Interviewer: The target is a putative Se/S carrier protein-like domain-containing protein from Alkaliphilus: MENSKIYVIVFDSTHSAIAAEKCLKDKKIPNEIIPTPREITASCGLSIRFNIDSLKIIKEALQNGNISINGIYELKKQGNEKLVDKLI

The starting minibinder is: NNNLELDKSFSGEYMKRFLRNLAKFYIYKRLIEEGIEEKPSEKEIRRAAKEAKKKAERVYKNFFSKKNKKILKKAFKSGKKEMIKEVNQ

A model of the two together, with the target as the first chain:
Amino acid sequence: MENSKIYVIVFDSTHSAIAAEKCLKDKKIPNEIIPTPREITASCGLSIRFNIDSLKIIKEALQNGNISINGIYELKKQGNEKLVDKLI
Amino acid sequence: NNNLELDKSFSGEYMKRFLRNLAKFYIYKRLIEEGIEEKPSEKEIRRAAKEAKKKAERVYKNFFSKKNKKILKKAFKSGKKEMIKEVNQ
């Protein structure tokens, strides 16, 4: 099974990335800092990868904390193509 | 366990920029924890960089081999230098 998906929060500032990472850590939401995928244009080269099961709680946590983001994206490989879908 | 990798075409320059930004992320995070959020001194940046590198090395140990520690050390040196340059402007 070669279909894989990842979900990332993308930022336009380092301060926003720090605030989001702290917010998720405080709520015990698993996350990992990764390089912003090349397919996504953003001012900050850091993104946060998370499990899709956490999407709803992450969305609520970021909104409640007034944390600015570029967006939340789904990335997947389908054959030799990389597909990017902006979820927020 | 997620086996999808975003893009294996990380060039040396792309990876250097990512790691430098990651180092700056951890240095800023340490400064904020110390209550220093704006216009840190060069001395504060150097101290925060030393402590942030220790934390990043611990997190990094959980994921892969020790060869990446050399790369991370270089990234922290680069990130620290860039932050010092920025505060001296």
């Amino acid at each position: 099974m070669e279909n894989s998906k990842i979900y990332v929060i993308v930022f336009d500032s380092t301060h926003s990335a720090i605030a989001a990472e702290k917010c998720l850590k405080d709520k015990k939401i698993p996350n990992e800092i990764i390089p912003t995928p090349r397919e996504i244009t953003a001012s900050c080269g850091l993104s946060i990868r998370f499990n899709i099961d956490s999407l709803k709680i992450i969305k609520e946590a970021l909104q409640n904390g007034n944390i600015s983001i570029n967006g939340i994206y789904e990335l997947k490989k389908q054959g030799n193509e990389k597909l990017v879908d902006k979820l927020i | 366990n997620n086996n999808l990798e975003l893009d294996k075409s990380f060039s040396g320059e792309y990876m250097k920029r990512f790691l430098r930004n990651l180092a700056k992320f951890y240095i800023y995070k340490r400064l904020i924890e110390e209550g220093i959020e704006e216009k840190p001194s060069e001395k504060e940046i150097r101290r925060a960089a030393k402590e942030a590198k220790k934390k990043a090395e611990r997190v990094y140990k959980n994921f892969f081999s020790k060869k990446n520690k050399k790369i991370l050390k270089k990234a922290f040196k680069s990130g620290k230098k860039e932050m010092i340059k920025e505060v001296n402007q």

Where do they meet?

Designer: The binder's first helix lies across target Ile18, Glu21, Ile33 to Pro35, and Leu46, while its opening loop reaches target Pro37, Arg38 and Lys82. All structures and outcomes here are computed, with no experimental measurements behind them.

Interviewer: Take N21L with K29Y. Binder Asn21 rests on target Leu46, and binder Lys29 forms a salt bridge with target Glu21.

Designer: The pair ranks worse, with no reliable placement on the target. Tyrosine cannot form that salt bridge, though either substitution could be responsible.

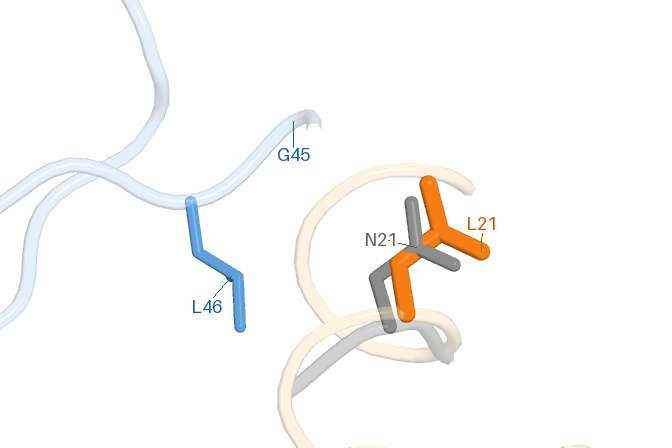
N21L near target Gly45 and Leu46, with the variant laid onto the earlier pose, the old side chain gray, the new one orange and target residues blue. Only one of the repeated predictions is pictured each time, with dashes for its possible hydrogen bonds; only those that persist from model to model count as bonds in the text.

Interviewer: What about Y14A with L22P? Binder Tyr14 touches target Pro35 and Arg38 and hydrogen-bonds to the Thr36 backbone; binder Leu22 meets target Ile33.

Designer: A predicted loss, and the pose is uncertain. Alanine gives up the ring, and proline probably disrupts the helix.

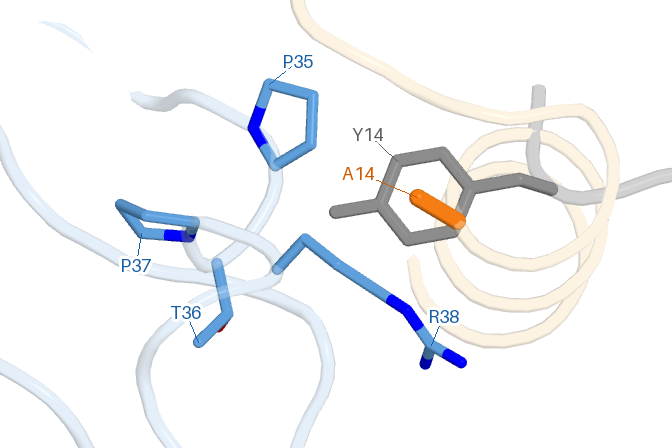
Y14A beside target Pro35 to Arg38.

Interviewer: Next are L4F and K24L. Binder Leu4 only grazes target Lys77, and binder Lys24 has no lasting contact.

Designer: This ranks better, and both are kept. Binder Phe4 settles against target Ile6, Leu75 and Lys82, while Leu24 stays clear. The larger ring plausibly reaches a greasy patch, but its contribution isn't isolated.

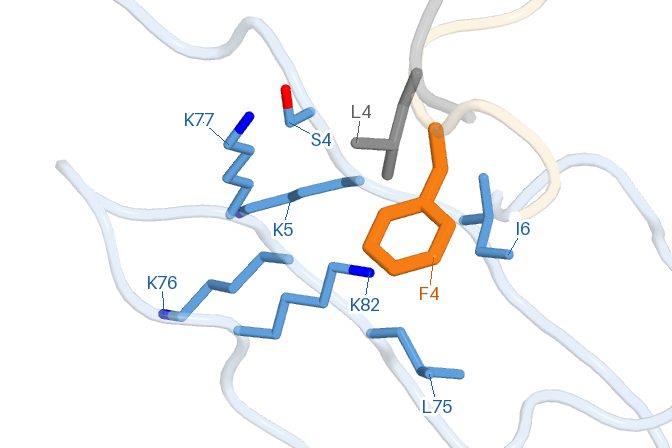
L4F near target Ile6, Leu75, Lys77 and Lys82.

Interviewer: And F18I? Binder Phe18 lies against target Ile34, Pro35 and Leu46.

Designer: It ranks far worse than the best design so far, without a dependable pose. In this setting, the shorter, branched side chain may not span those residues.

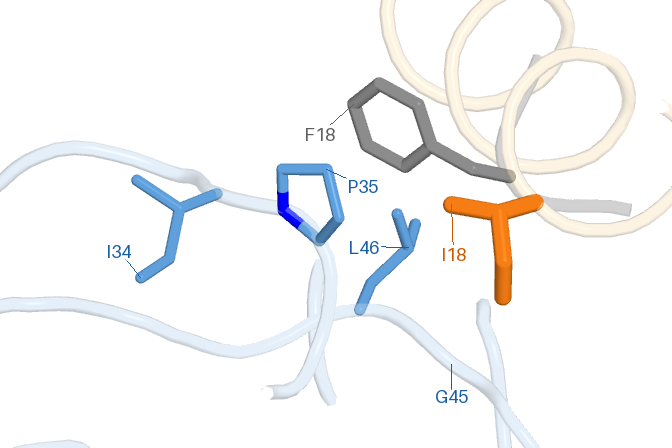
F18I with target Ile34, Pro35, Gly45 and Leu46.

Interviewer: How about F18M with N21L, where both original residues touch target Leu46?

Designer: A large predicted loss, with no convincing docking. Both replacements are hydrophobic, so greasiness alone seems insufficient here.

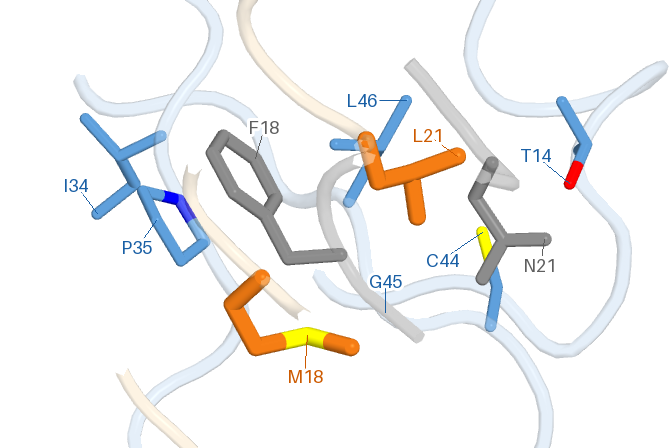
F18M and N21L near target Ile34, Pro35 and Leu46.

Interviewer: Consider F4Y with F18N. Binder Phe4 covers the patch around target Leu75, and binder Phe18 the one around target Pro35.

Designer: That ranks worse and leaves the placement unclear. Each substitution brings a polar group to a largely nonpolar contact, which may be costly.

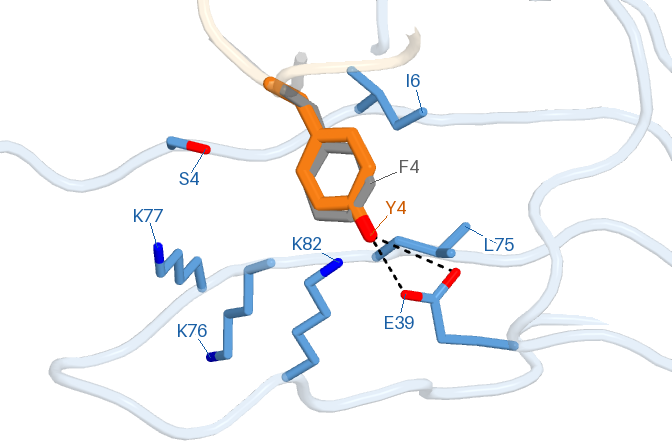
F4Y near target Ile6, Leu75 and Lys82.

Interviewer: What does F18H do to the same contact with target Ile34, Pro35 and Leu46?

Designer: The predicted loss is large, and no trustworthy pose emerges. Histidine is aromatic but smaller and more polar, so it probably fits that surface poorly.

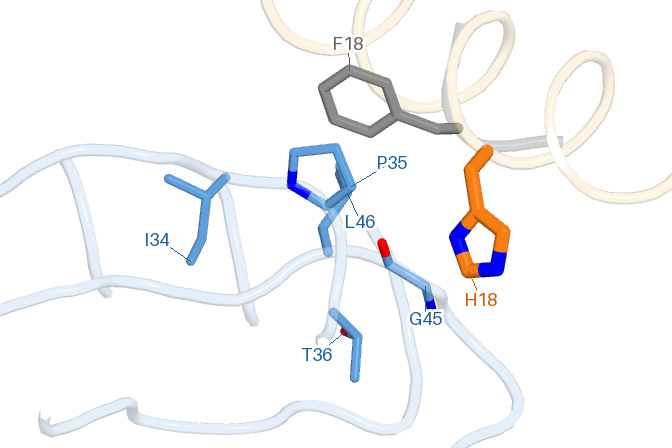
F18H beside target Ile34, Pro35 and Leu46.

Interviewer: Now Y28F with K29R. Binder Tyr28 leans on target Ile18, and binder Lys29 pairs with target Glu21.

Designer: They rank worse, again without a settled pose. The ring and the positive charge both survive, so the cause is unclear.

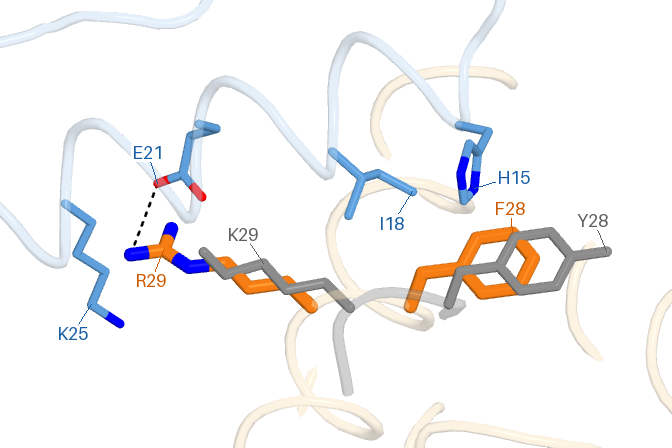
K29R and Y28F near target Ile18 and Glu21.

Interviewer: Then Y14E with N21D. Binder Tyr14 sits by target Pro35, Thr36 and Arg38, and binder Asn21 by target Leu46.

Designer: A predicted gain, and both carry forward. Binder Glu14 forms a salt bridge with target Arg38. Binder Asp21 still touches target Leu46 and hydrogen-bonds to the Gly45 backbone. Acids plausibly suit the arginine and an exposed backbone amide, though I can't divide the credit.

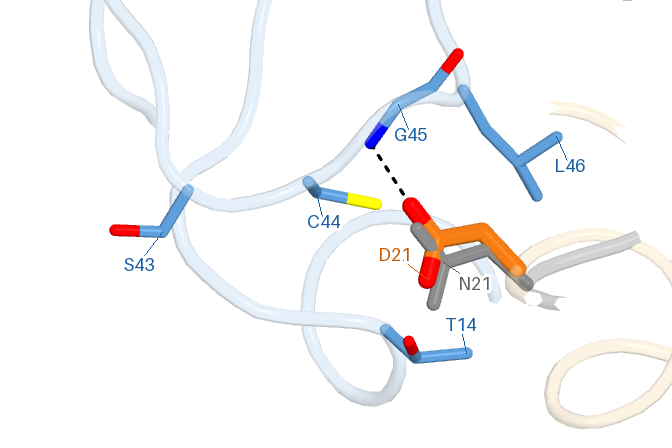
N21D beside target Gly45 and Leu46.

Interviewer: What of F63Y? Binder Phe63, in the second helix, has no consistent target contact.

Designer: It ranks better and stays, although Tyr63 makes no consistent contact at this stage either. Binder Glu14 trades its salt bridge for a hydrogen bond to the target Arg38 backbone, and binder Asp21 leaves target Leu46. Those shifts don't clearly explain the gain.

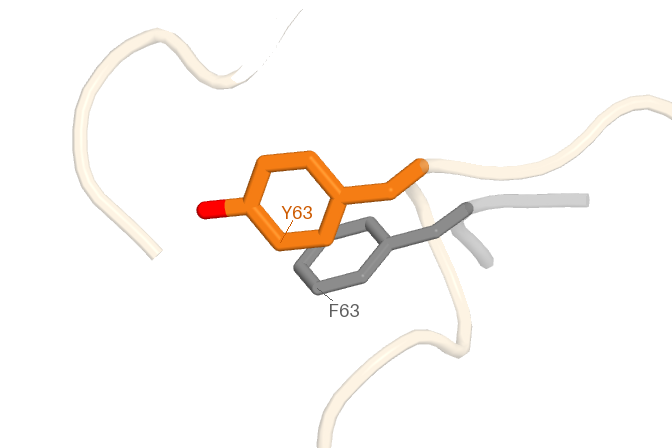
F63Y, with no target residue near enough to draw.

Interviewer: Take F10Y with F18I. Binder Phe10 touches target Pro35 and Pro37, and binder Phe18 now spans target Ile33 to Pro35, plus Leu46.

Designer: The result is a predicted loss. Binder Tyr10 meets target Pro35 and Arg38, Ile18 keeps only Pro35, and Glu14 loses Arg38. Thinner packing may contribute.

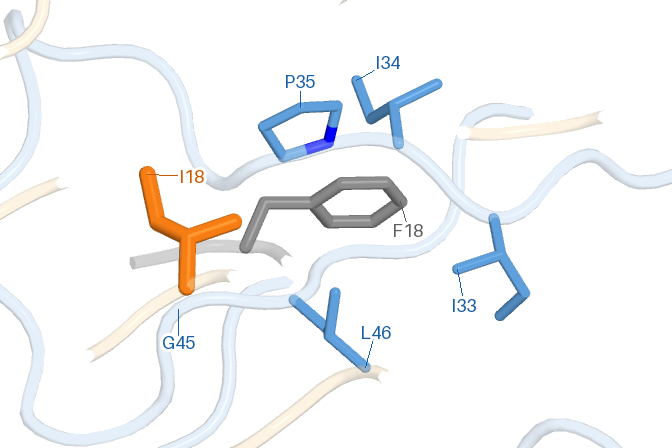
F18I near target Ile33 to Pro35 and Leu46.

Interviewer: And F18I with Y26F? Binder Phe18 has those same partners, while binder Tyr26 has no regular one.

Designer: That trial ranks far worse. Binder Phe26 stays off the target, Ile18 again holds only target Pro35, and Glu14 lets go of target Arg38. The tyrosine hydroxyl might matter within the binder, but that is a guess.

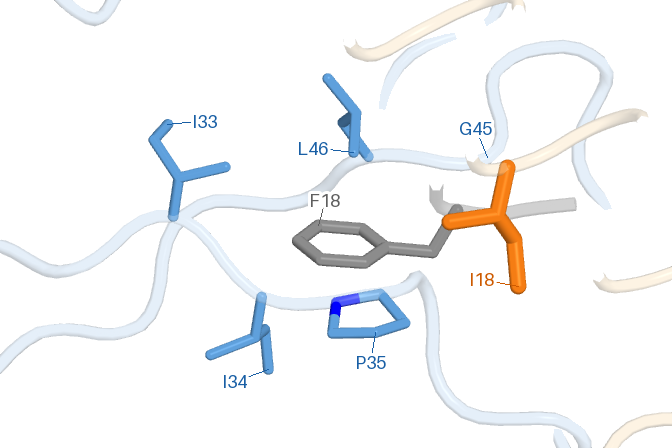
F18I alongside target Ile33 to Pro35, Gly45 and Leu46.

Interviewer: What about R17K? Binder Arg17 hydrogen-bonds to the target Ala42 backbone and rests on Gly45.

Designer: It ranks worse. Binder Lys17 merely brushes target Ala42 to Gly45, although Glu14 regains its salt bridge. Arginine's longer reach and broad hydrogen-bonding tip probably suit this loop better.

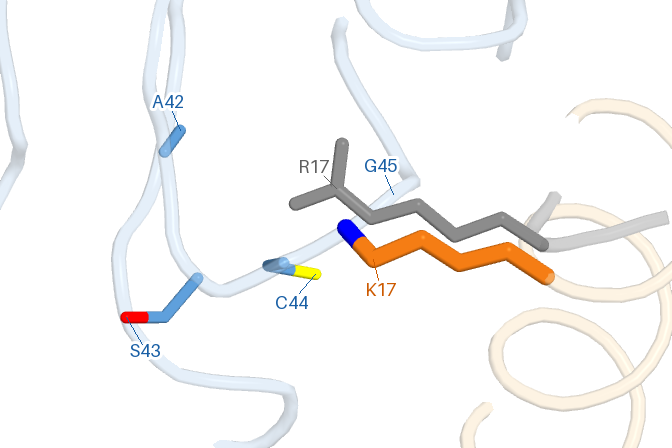
R17K beside target Ala42 to Gly45.

Interviewer: And N68E? Binder Asn68 sits in a loop, without stable target contact.

Designer: A large predicted loss. Binder Glu68 makes no stable contact either; Arg17 slips off target Gly45, while Glu14 recovers its salt bridge. These changes hardly account for so much, so the binder's own loop shape may be involved.

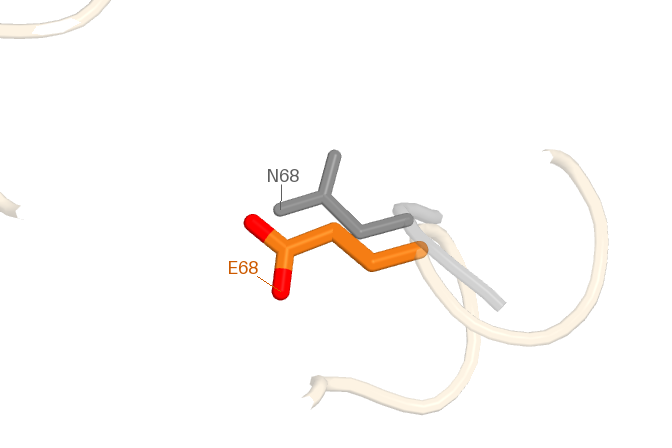
N68E, with no target residue within drawing range.

Interviewer: Now G12K with F18I. Binder Gly12 has no persistent contact, and binder Phe18 covers target Ile33 to Pro35 and Leu46.

Designer: Together they rank better, giving a new best design so far. Binder Ile18 touches target Pro35 and Gly45, and Lys12 stays clear. Binder Phe4 gains target Leu75, Lys76 and a backbone hydrogen bond with Asn3, while Glu14 loses target Arg38. Replacing glycine may steady the helix and offset the missing ring, but G12K is never tried alone.

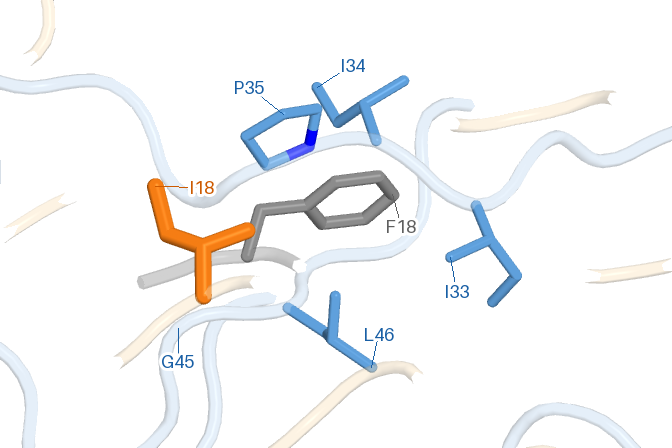
F18I with target Pro35, Gly45 and their neighbors.

Interviewer: How about F10Y with G79L? Binder Phe10 now contacts target Pro35 and Arg38, and binder Gly79, in the third helix, has no steady partner.

Designer: This is a predicted gain, and both are retained. Binder Tyr10 keeps the same partners, and Leu79 has none. Binder Leu24 and Phe25 pick up target Thr14, while Tyr28 leaves target Ile18. Leucine may firm up its helix, though neither substitution is isolated.

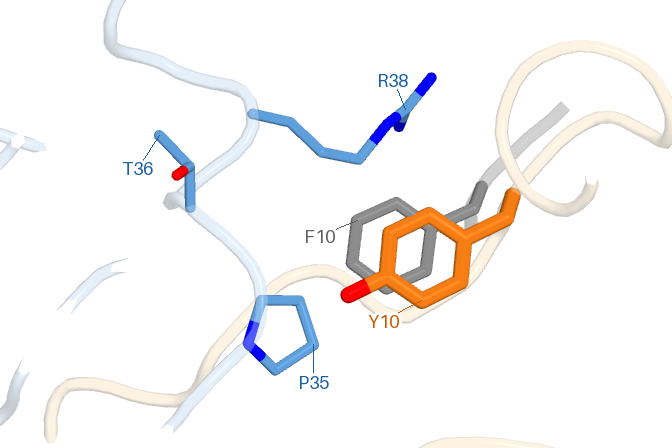
F10Y near target Pro35, Thr36 and Arg38.

Interviewer: Which design comes out best overall?

Designer: That one, which ranks far better than the start and has a confidently predicted interface. It carries L4F, F10Y, G12K, Y14E, F18I, N21D, K24L, F63Y and G79L: NNNFELDKSYSKEEMKRILRDLALFYIYKRLIEEGIEEKPSEKEIRRAAKEAKKKAERVYKNYFSKKNKKILKKAFKSLKKEMIKEVNQ

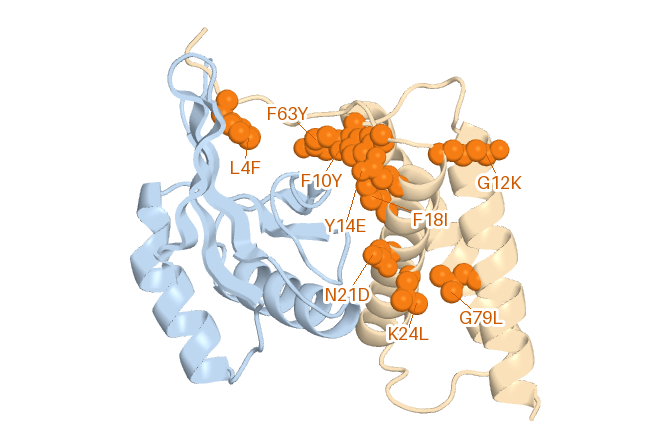
The final complex, with the target pale blue, the binder pale orange and side chains that differ from the start as orange spheres.

Interviewer: So what does this target want from a binder?

Designer: The predictions favor nonpolar packing with well-placed charges. In the final model, binder Phe4 covers target Ile6 and Leu75, and binder Phe25 spans target Thr14, Ala17, Ile18, Ile33 and Leu46. Binder Tyr10, Ile18, Tyr63 and Phe64 gather on target Pro35, with Tyr63 now also hydrogen-bonding to target Glu32.

Binder Asp7 and Glu14 pair with target Arg38, binder Lys29 with target Glu21, and binder Asp21 with the target Gly45 backbone. Arginine is preferred over lysine at binder position 17.

Avoid glutamate at binder position 68, polar residues at 18 and, probably, proline within the first helix. Position 18 depends on its surroundings: phenylalanine is the safer choice, since isoleucine accompanies a predicted gain only alongside G12K.